The binder covers a surface of Providencia ribonuclease H made mostly of β-strands, with neighboring loops adding to it. Aromatic and aliphatic side chains offer nonpolar contact here, while hydroxyls and backbone groups offer hydrogen bonds. The binder is an 86-residue minibinder. Nothing was tested at the bench, so all structures and changes in binding described here are a model's predictions.

Target sequence: MLHEDFFEFGRSGGTTNKTNTLSVLVDEQPKTIYSEDYHCTLLSDNTLLMTYTSFERQQNIKIKLTHRSSIWLKNSKNQWQLRFHQGTPTGGQ

Starting binder sequence: MAVGEERVDRFRPDPNVDVEVVLSRNPSEYILSVRVGDAELVARFDRDFRFLGAPSEGYFPDPSMYLDLQGLALNYVVDAADEERQ

Predicted structure:
């Protein structure tokens, strides 16, 4: 659920893509995305910082490791909306 | 909710999306599973709501679907935790 002012810096370097869409070709098997090492911090009653690491697997090896951060805002209807997302390829991979 | 208890909630946020949420409890934590088709996000948190997260594994053909599952989990877990504190 995206905030109306949602903004992201995607892993691929895009700055205007509101969703980090990875196109999956129909004639190829879809790729599974995994995530781990989540940390969630309430910065206020209506502001949440979420960080985690995502990756794919190829032959049991983690690839495309990405550190991800998100800011979530709680609206007047008590619903969390994604306001900001950033993915950063990890330099150690 | 009591230890060992499960709550299953099913809803349709739009006509072509069926969501299943399973919330369960063991002695130390709550375990939340959010599923849409083959995609799944699993989150673990304690009763104090100090962290939302767990190893999760699933099938995500589009990263935006992954974020949508995170949003569903947040809205379910955070609101349930707030009600538990009251």
């Amino acid at each position: 659920m995206l905030h109306e002012d949602f903004f992201e810096f995607g892993r691929s370097g895009g700055t205007t893509n509101k969703t980090n869409t990875l196109s999956v070709l129909v004639d190829e098997q879809p790729k599974t995305i995994y995530s781990e090492d989540y940390h969630c911090t309430l910065l206020s009653d209506n502001t949440l910082l979420m960080t985690y690491t995502s990756f794919e697997r190829q032959q049991n090896i983690k690839i495309k490791l990405t550190h991800r951060s998100s800011i979530w805002l709680k609206n007047s209807k008590n619903q969390w909306q994604l306001r900001f997302h950033q993915g950063t390829p990890t330099g150690g991979q | 909710m009591a230890v060992g208890e499960e709550r299953v909630d099913r809803f349709r946020p739009d006509p072509n999306v069926d969501v299943e949420v399973v919330l369960s409890r063991n002695p130390s934590e709550y375990i939340l599973s959010v599923r849409v088709g083959d995609a799944e996000l699993v989150a673990r948190f304690d009763r104090d709501f100090r962290f939302l997260g767990a190893p999760s594994e699933g099938y995500f053909p589009d990263p935006s679907m992954y974020l949508d599952l995170q949003g569903l989990a947040l809205n379910y877990v955070v609101d349930a935790a707030d009600e538990e504190r009251q």

The starting binder engages through a loop and its first helix. In the loop, Glu57, Tyr59 and Phe60 rest against the target's Tyr34, Pro30 and Ile33, respectively. The helix contributes Pro63, Tyr66, Leu67, Gln70, Leu74 and Asn75, a spacing that puts them along one face. Each variant is built from and compared with the working design, meaning the best one so far, initially this starting binder.

## Leu67 to Ile and Leu74 to Asn

Swapping the binder's Leu67 to Ile and Leu74 to Asn is predicted to diminish binding greatly. Leu67 originally touches the target's Leu82 and His85, and Leu74 sits against its Leu48, Trp72 and Trp80. The variant cannot be placed reliably, so its contacts are unknown. A polar amide probably suits that greasy patch poorly, but isoleucine's different branching could also matter, and neither swap can be blamed alone. Both are dropped.

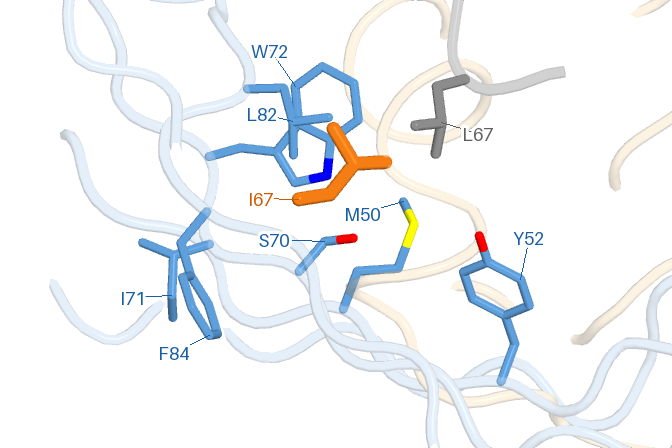
Leu67 to Ile, with the variant laid onto the earlier pose, shows the old side chain in gray, the new in orange, and target residues including Tyr52, Trp72 and Leu82 in blue. Only one of the repeated predictions is pictured each time, with dashes for its possible hydrogen bonds; only those that persist from model to model count as bonds in the text.

## Pro63 to Phe

With Pro63 changed to Phe, the binder is predicted to bind better. Proline at this helix position reaches only the target's Ile33. Phenylalanine keeps that contact and extends to Tyr52, Ser54 and Arg68, although the binder's Tyr66 loses touch with target Tyr52. The larger ring likely covers surface that proline leaves open. Phe63 enters the working design.

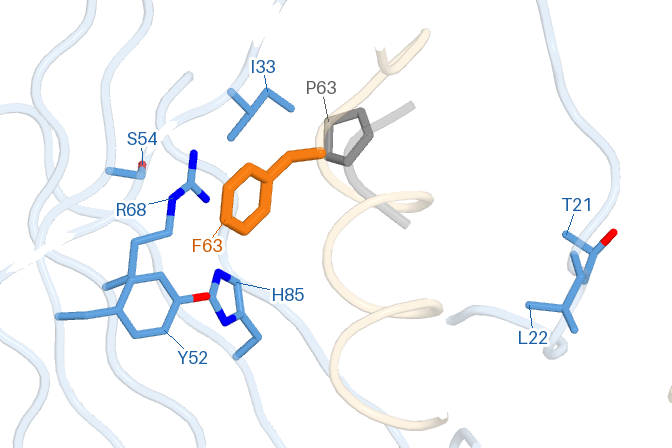
Pro63 to Phe is shown with target Ile33, Tyr52, Ser54 and Arg68.

## Gln70 to Tyr

Changing the binder's Gln70 to Tyr gives a variant predicted to bind much worse. From the helix, glutamine hydrogen-bonds to the target's Tyr38 and Tyr52, whereas the variant has no dependable modelled position. A bulky, rigid ring probably cannot reproduce the geometry of the slim amide, even though it carries a hydroxyl. Gln70 stays.

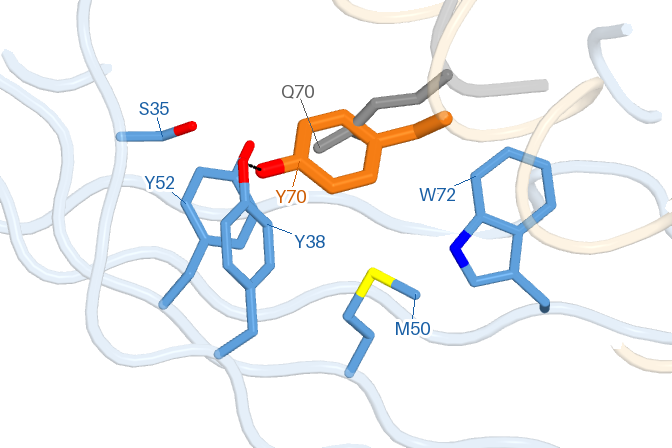
Gln70 to Tyr appears among target Tyr38, Met50, Tyr52 and Trp72.

## Asn75 to Asp

The helix swap Asn75 to Asp is predicted to diminish binding sharply. Aspartate retains the contact with target Gln79 and the hydrogen bond to the backbone of Trp80, but no longer lies against that tryptophan. Elsewhere, the binder's Phe63 gains contact with target His85. These modest changes hardly explain so large an effect; the cost of partly burying a negative charge may contribute. Asn75 is retained.

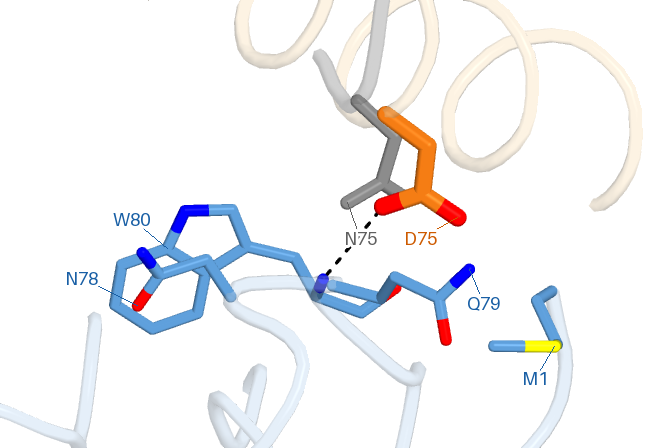
Asn75 to Asp is drawn beside target Asn78, Gln79 and Trp80.

## Asp68 to Phe

Predicted binding is about the same when the binder's Asp68 goes to Phe. Aspartate only grazes the target's Thr21, and phenylalanine only grazes its Met1. This helix position seems too peripheral for a large hydrophobic group to bury much surface. The swap is not kept.

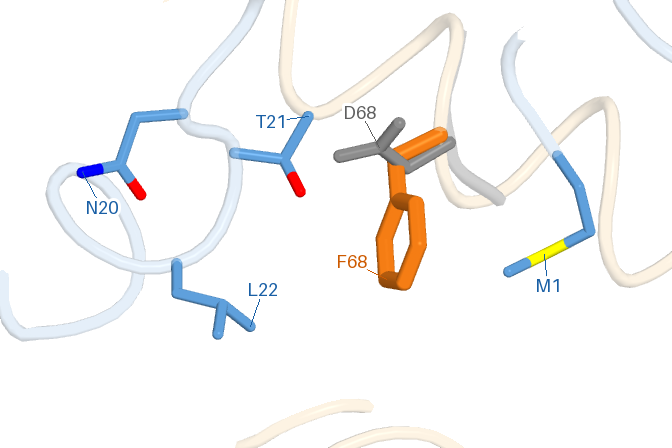
Asp68 to Phe is shown near target Met1, Thr21 and Leu22.

## Leu74 to Ile

The binder's Leu74 to Ile swap is predicted to leave binding essentially unchanged. Both isomers contact the target's Trp72 and Trp80, suggesting that either aliphatic shape serves. New hydrogen bonds link binder Tyr66 to target Tyr38 and binder Asp82 to target Asn78, without evident benefit. The working design keeps leucine.

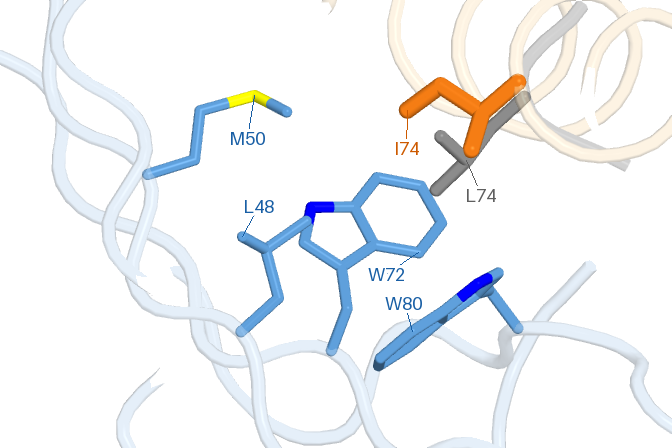
Leu74 to Ile appears with target Leu48, Met50, Trp72 and Trp80.

## Pro13 to Tyr and Asp68 to Asn

A variant combining Pro13 to Tyr with Asp68 to Asn is predicted to bind about as well as the working design. The binder's Pro13, in a loop, has no consistent partner, while tyrosine reaches target Met1 and Leu22. Position 68 trades its faint touch on target Thr21 for contact with Leu22, which binder Met65 now meets too. Extra contacts need not improve a design, and neither swap is carried forward.

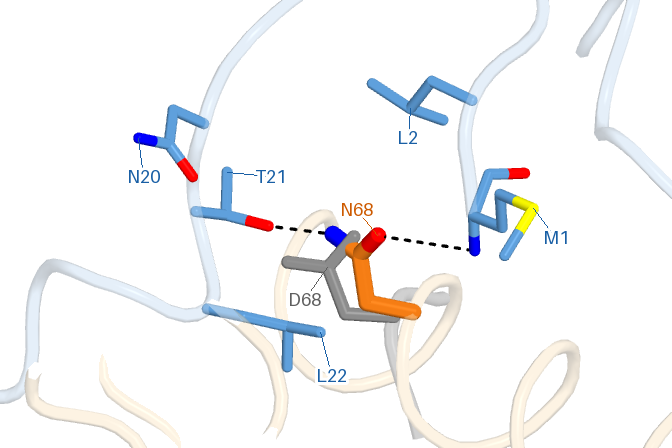
Asp68 to Asn is drawn with target Met1, Thr21 and Leu22.

## Tyr59 to Lys

Swapping Tyr59 to Lys in the binder's loop is predicted to boost binding. Both side chains lean on the target's Pro30, so the contacts do not explain the gain. A flexible chain may simply fit this spot more easily than a ring. Lys59 joins Phe63 in the working design.

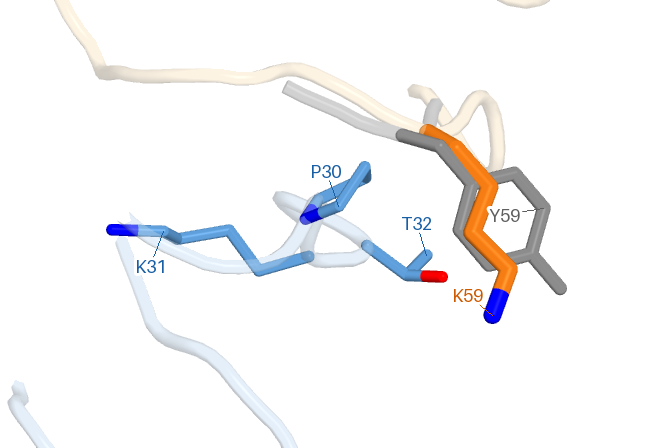
Tyr59 to Lys is shown beside target Pro30, Lys31 and Thr32.

## Glu57 to Lys and Tyr66 to Trp

Together, Glu57 to Lys and Tyr66 to Trp are predicted to diminish binding. The binder's position 57 stays marginal, going from brushing target Thr32, Ile33 and Tyr34 to brushing only Thr32. On the helix, tryptophan contacts target Ile33, Ser35 and Tyr52 but lacks tyrosine's hydrogen bonds to Ser35 and Tyr38.

The binder's other residues adjust too: Gln70 loses its hydrogen bond to target Tyr52, Phe63 exchanges target Ser54 for His85, and Ser56 gains a hydrogen bond to the backbone of target Ile33. The big indole may disturb its neighbors, but its effect cannot be separated from the charge reversal at 57. Neither swap is adopted.

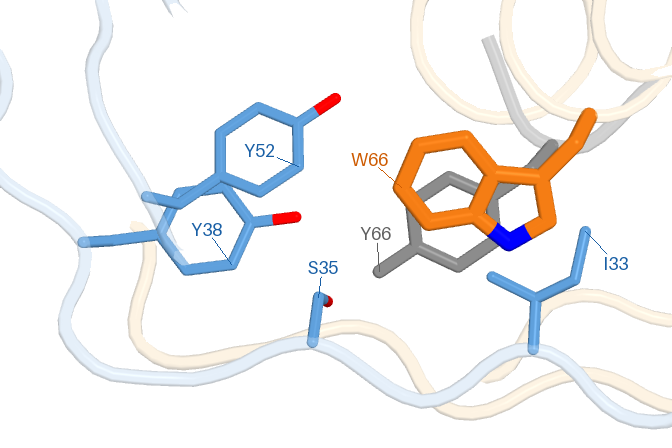
Tyr66 to Trp appears with target Ile33, Ser35, Tyr38 and Tyr52.

## Phe63 to Asn

The binder is predicted to bind worse after a swap of Phe63 to Asn. Like the original proline, asparagine touches only target Ile33, giving up Tyr52, Ser54 and Arg68. New contacts from binder Ala54 to target Tyr38, and from binder Tyr66 and Gln70 to target Tyr52, apparently do not compensate. This supports the idea that the ring's coverage matters, and Phe63 stays.

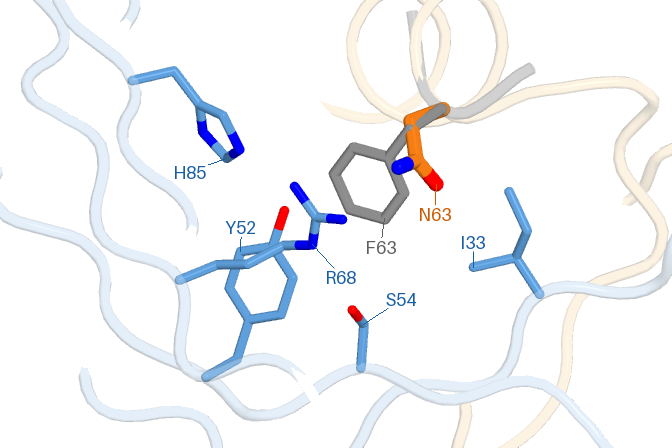
Phe63 to Asn is drawn among target Ile33, Tyr52, Ser54 and Arg68.

## Leu67 to Arg

Leu67 to Arg, on the binder's helix, makes little difference to predicted binding. Arginine preserves the contacts with target Leu82 and His85, plausibly through its hydrocarbon stem, and adds a salt bridge to target Glu8. The cost of stripping water from the charges may cancel their attraction. Leucine remains in place.

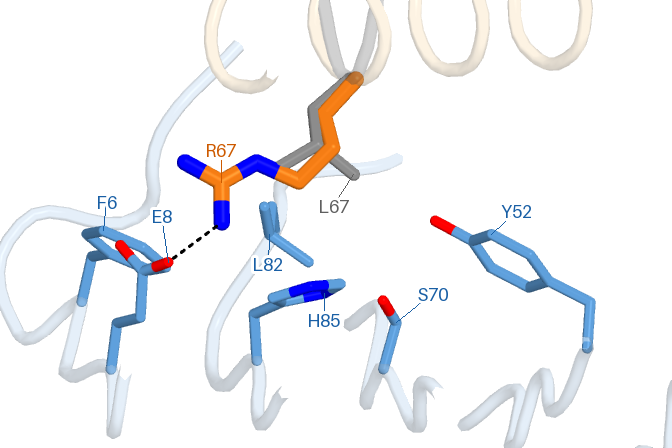
Leu67 to Arg is shown with target Glu8, Leu82 and His85.

## Lys59 to Met

Changing the binder's Lys59 to Met is predicted neither to boost nor to diminish binding appreciably. Methionine keeps the contact with target Pro30 and adds Lys31 and Thr32. Since an uncharged chain does as well, lysine's advantage over tyrosine probably reflects shape or flexibility more than charge. Lys59 is kept.

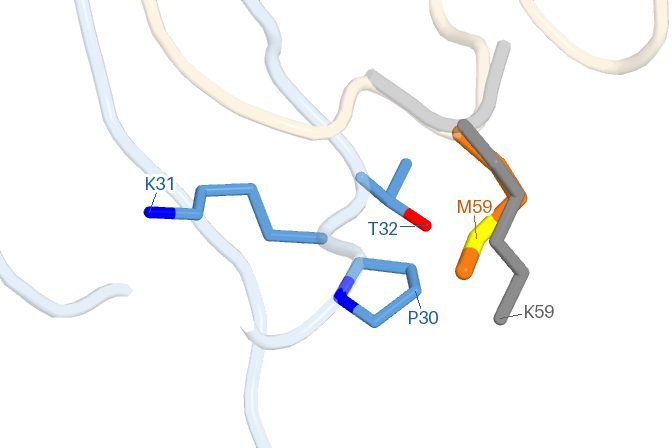
Lys59 to Met appears beside target Pro30, Lys31 and Thr32.

## Glu57 to Gln and Tyr66 to Ile

The variant carrying Glu57 to Gln and Tyr66 to Ile is predicted to bind better. The binder's position 57 remains at the fringe, now skimming only target Ile33. Isoleucine at 66 maintains contact with that same residue and gives up the hydrogen bonds to target Ser35 and Tyr38, while the backbone of binder Ala54 gains one to Tyr38. A smaller side chain may let the loop settle against the target, though removing the charge at 57 could also help. Both swaps enter the working design, with the credit unresolved.

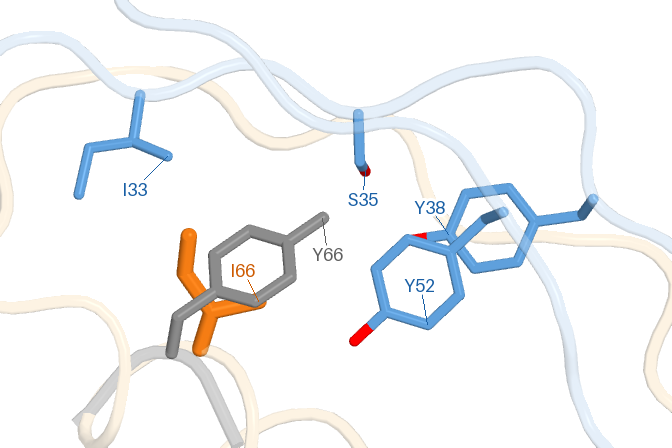
Tyr66 to Ile is drawn with target Ile33, Ser35, Tyr38 and Tyr52.

## Asn75 to Tyr

Swapping the binder's Asn75 to Tyr is predicted to diminish binding severely. Asparagine nestles against target Gln79 and Trp80 and hydrogen-bonds to the latter's backbone, whereas tyrosine finds no lasting contact. The binder shifts, and its Lys59 loses a contact with target Lys31. Taken with the aspartate result, this suggests a site suited to a small, neutral, polar side chain. Asn75 stays.

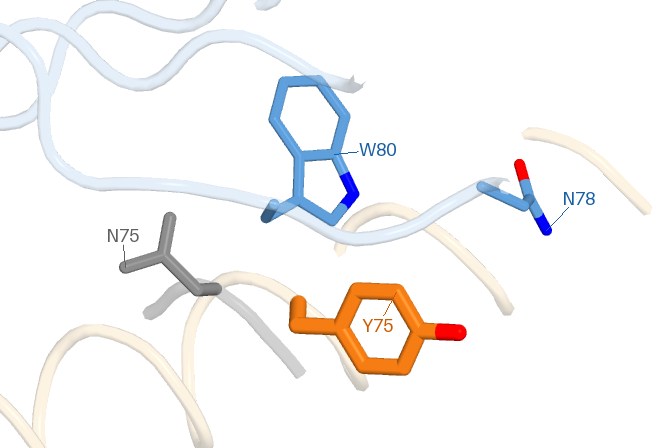
Asn75 to Tyr is shown near target Asn78 and Trp80, with the old binder laid onto the new pose.

## Phe63 to Tyr

With Phe63 changed to Tyr, the binder is predicted to bind about equally well. The ring still meets target Tyr52 and Arg68, adding a hydrogen bond to Tyr52 and contact with His85 while leaving Ile33 and Ser54. Elsewhere, binder Ala54 and Pro55 replace Phe51 against target Tyr38, binder Arg50 reaches target Leu42, and binder Lys59 leaves target Lys31. The gains and losses appear to balance, and phenylalanine is retained.

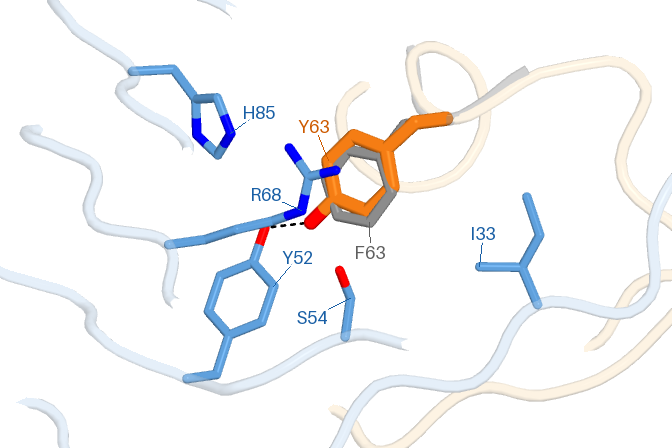
Phe63 to Tyr appears among target Ile33, Tyr52, Arg68 and His85.

## Val78 to Lys

Predicted binding holds roughly steady when the binder's Val78 is swapped to Lys. Either side chain reaches from the helix to target Asn78, suggesting a tolerant position. The binder's Arg50 and Ala54 pick up target Leu42 and Tyr38, respectively, its Phe51 moves from target Tyr38 to Leu48, and its Lys59 loses target Lys31. The working design keeps valine.

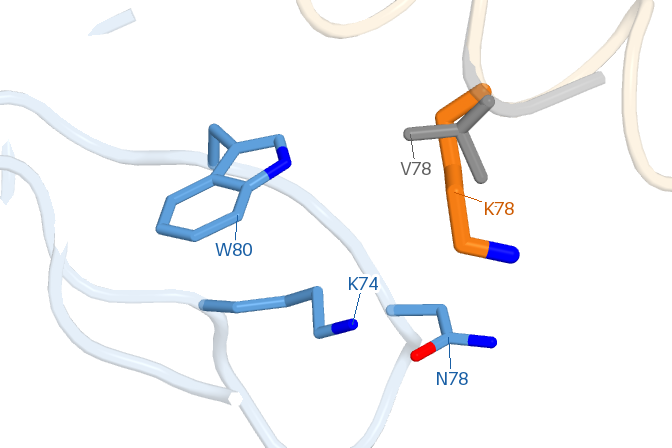
Val78 to Lys is drawn beside target Lys74, Asn78 and Trp80.

## The resulting design

The best design overall carries Glu57 to Gln, Tyr59 to Lys, Pro63 to Phe and Tyr66 to Ile. It is predicted to bind far better than the starting binder, and its interface is modelled with confidence.

Final binder sequence: MAVGEERVDRFRPDPNVDVEVVLSRNPSEYILSVRVGDAELVARFDRDFRFLGAPSQGKFPDFSMILDLQGLALNYVVDAADEERQ

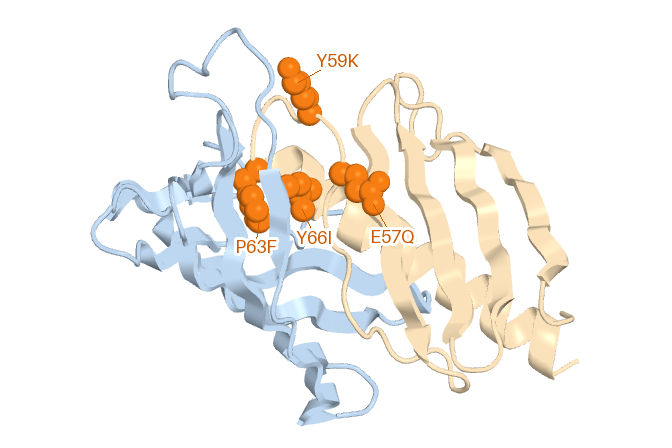
The whole final complex shows the target in pale blue and the binder in pale orange, with side chains that differ from the start as orange spheres.

For this target, the predictions favor a helix face that mixes nonpolar coverage with well-placed amides. Binder position 63 does best with an aromatic ring, Phe or Tyr, against target Tyr52 and Arg68. Position 74 takes Leu or Ile against target Trp72 and Trp80, and position 67 takes Leu or Arg against target Leu82 and His85. The amides to preserve are Gln70, bonded to target Tyr38 and Tyr52, and Asn75, bonded to the backbone of target Trp80.

In the binder's loop, the predictions favor a flexible Lys or Met at 59 beside target Pro30, and Gln57 when paired with Ile66 on the helix. The modelled loop also holds Phe51 against target Tyr38, Cys40 and Met50, and Phe60 against target Ile33. Its backbone hydrogen-bonds through Ala54 to target Ser35 and Tyr38, and through Phe60 to the backbone of target Lys31, although no variant tests Phe51, Ala54 or Phe60.

The predictions argue against giving the binder Tyr at 70, Asp or Tyr at 75, or Pro or Asn at 63, and against pairing Ile67 with Asn74 or Lys57 with Trp66. The swaps tried at positions 13, 68 and 78 bring no expected gain in binding, even where they add contacts.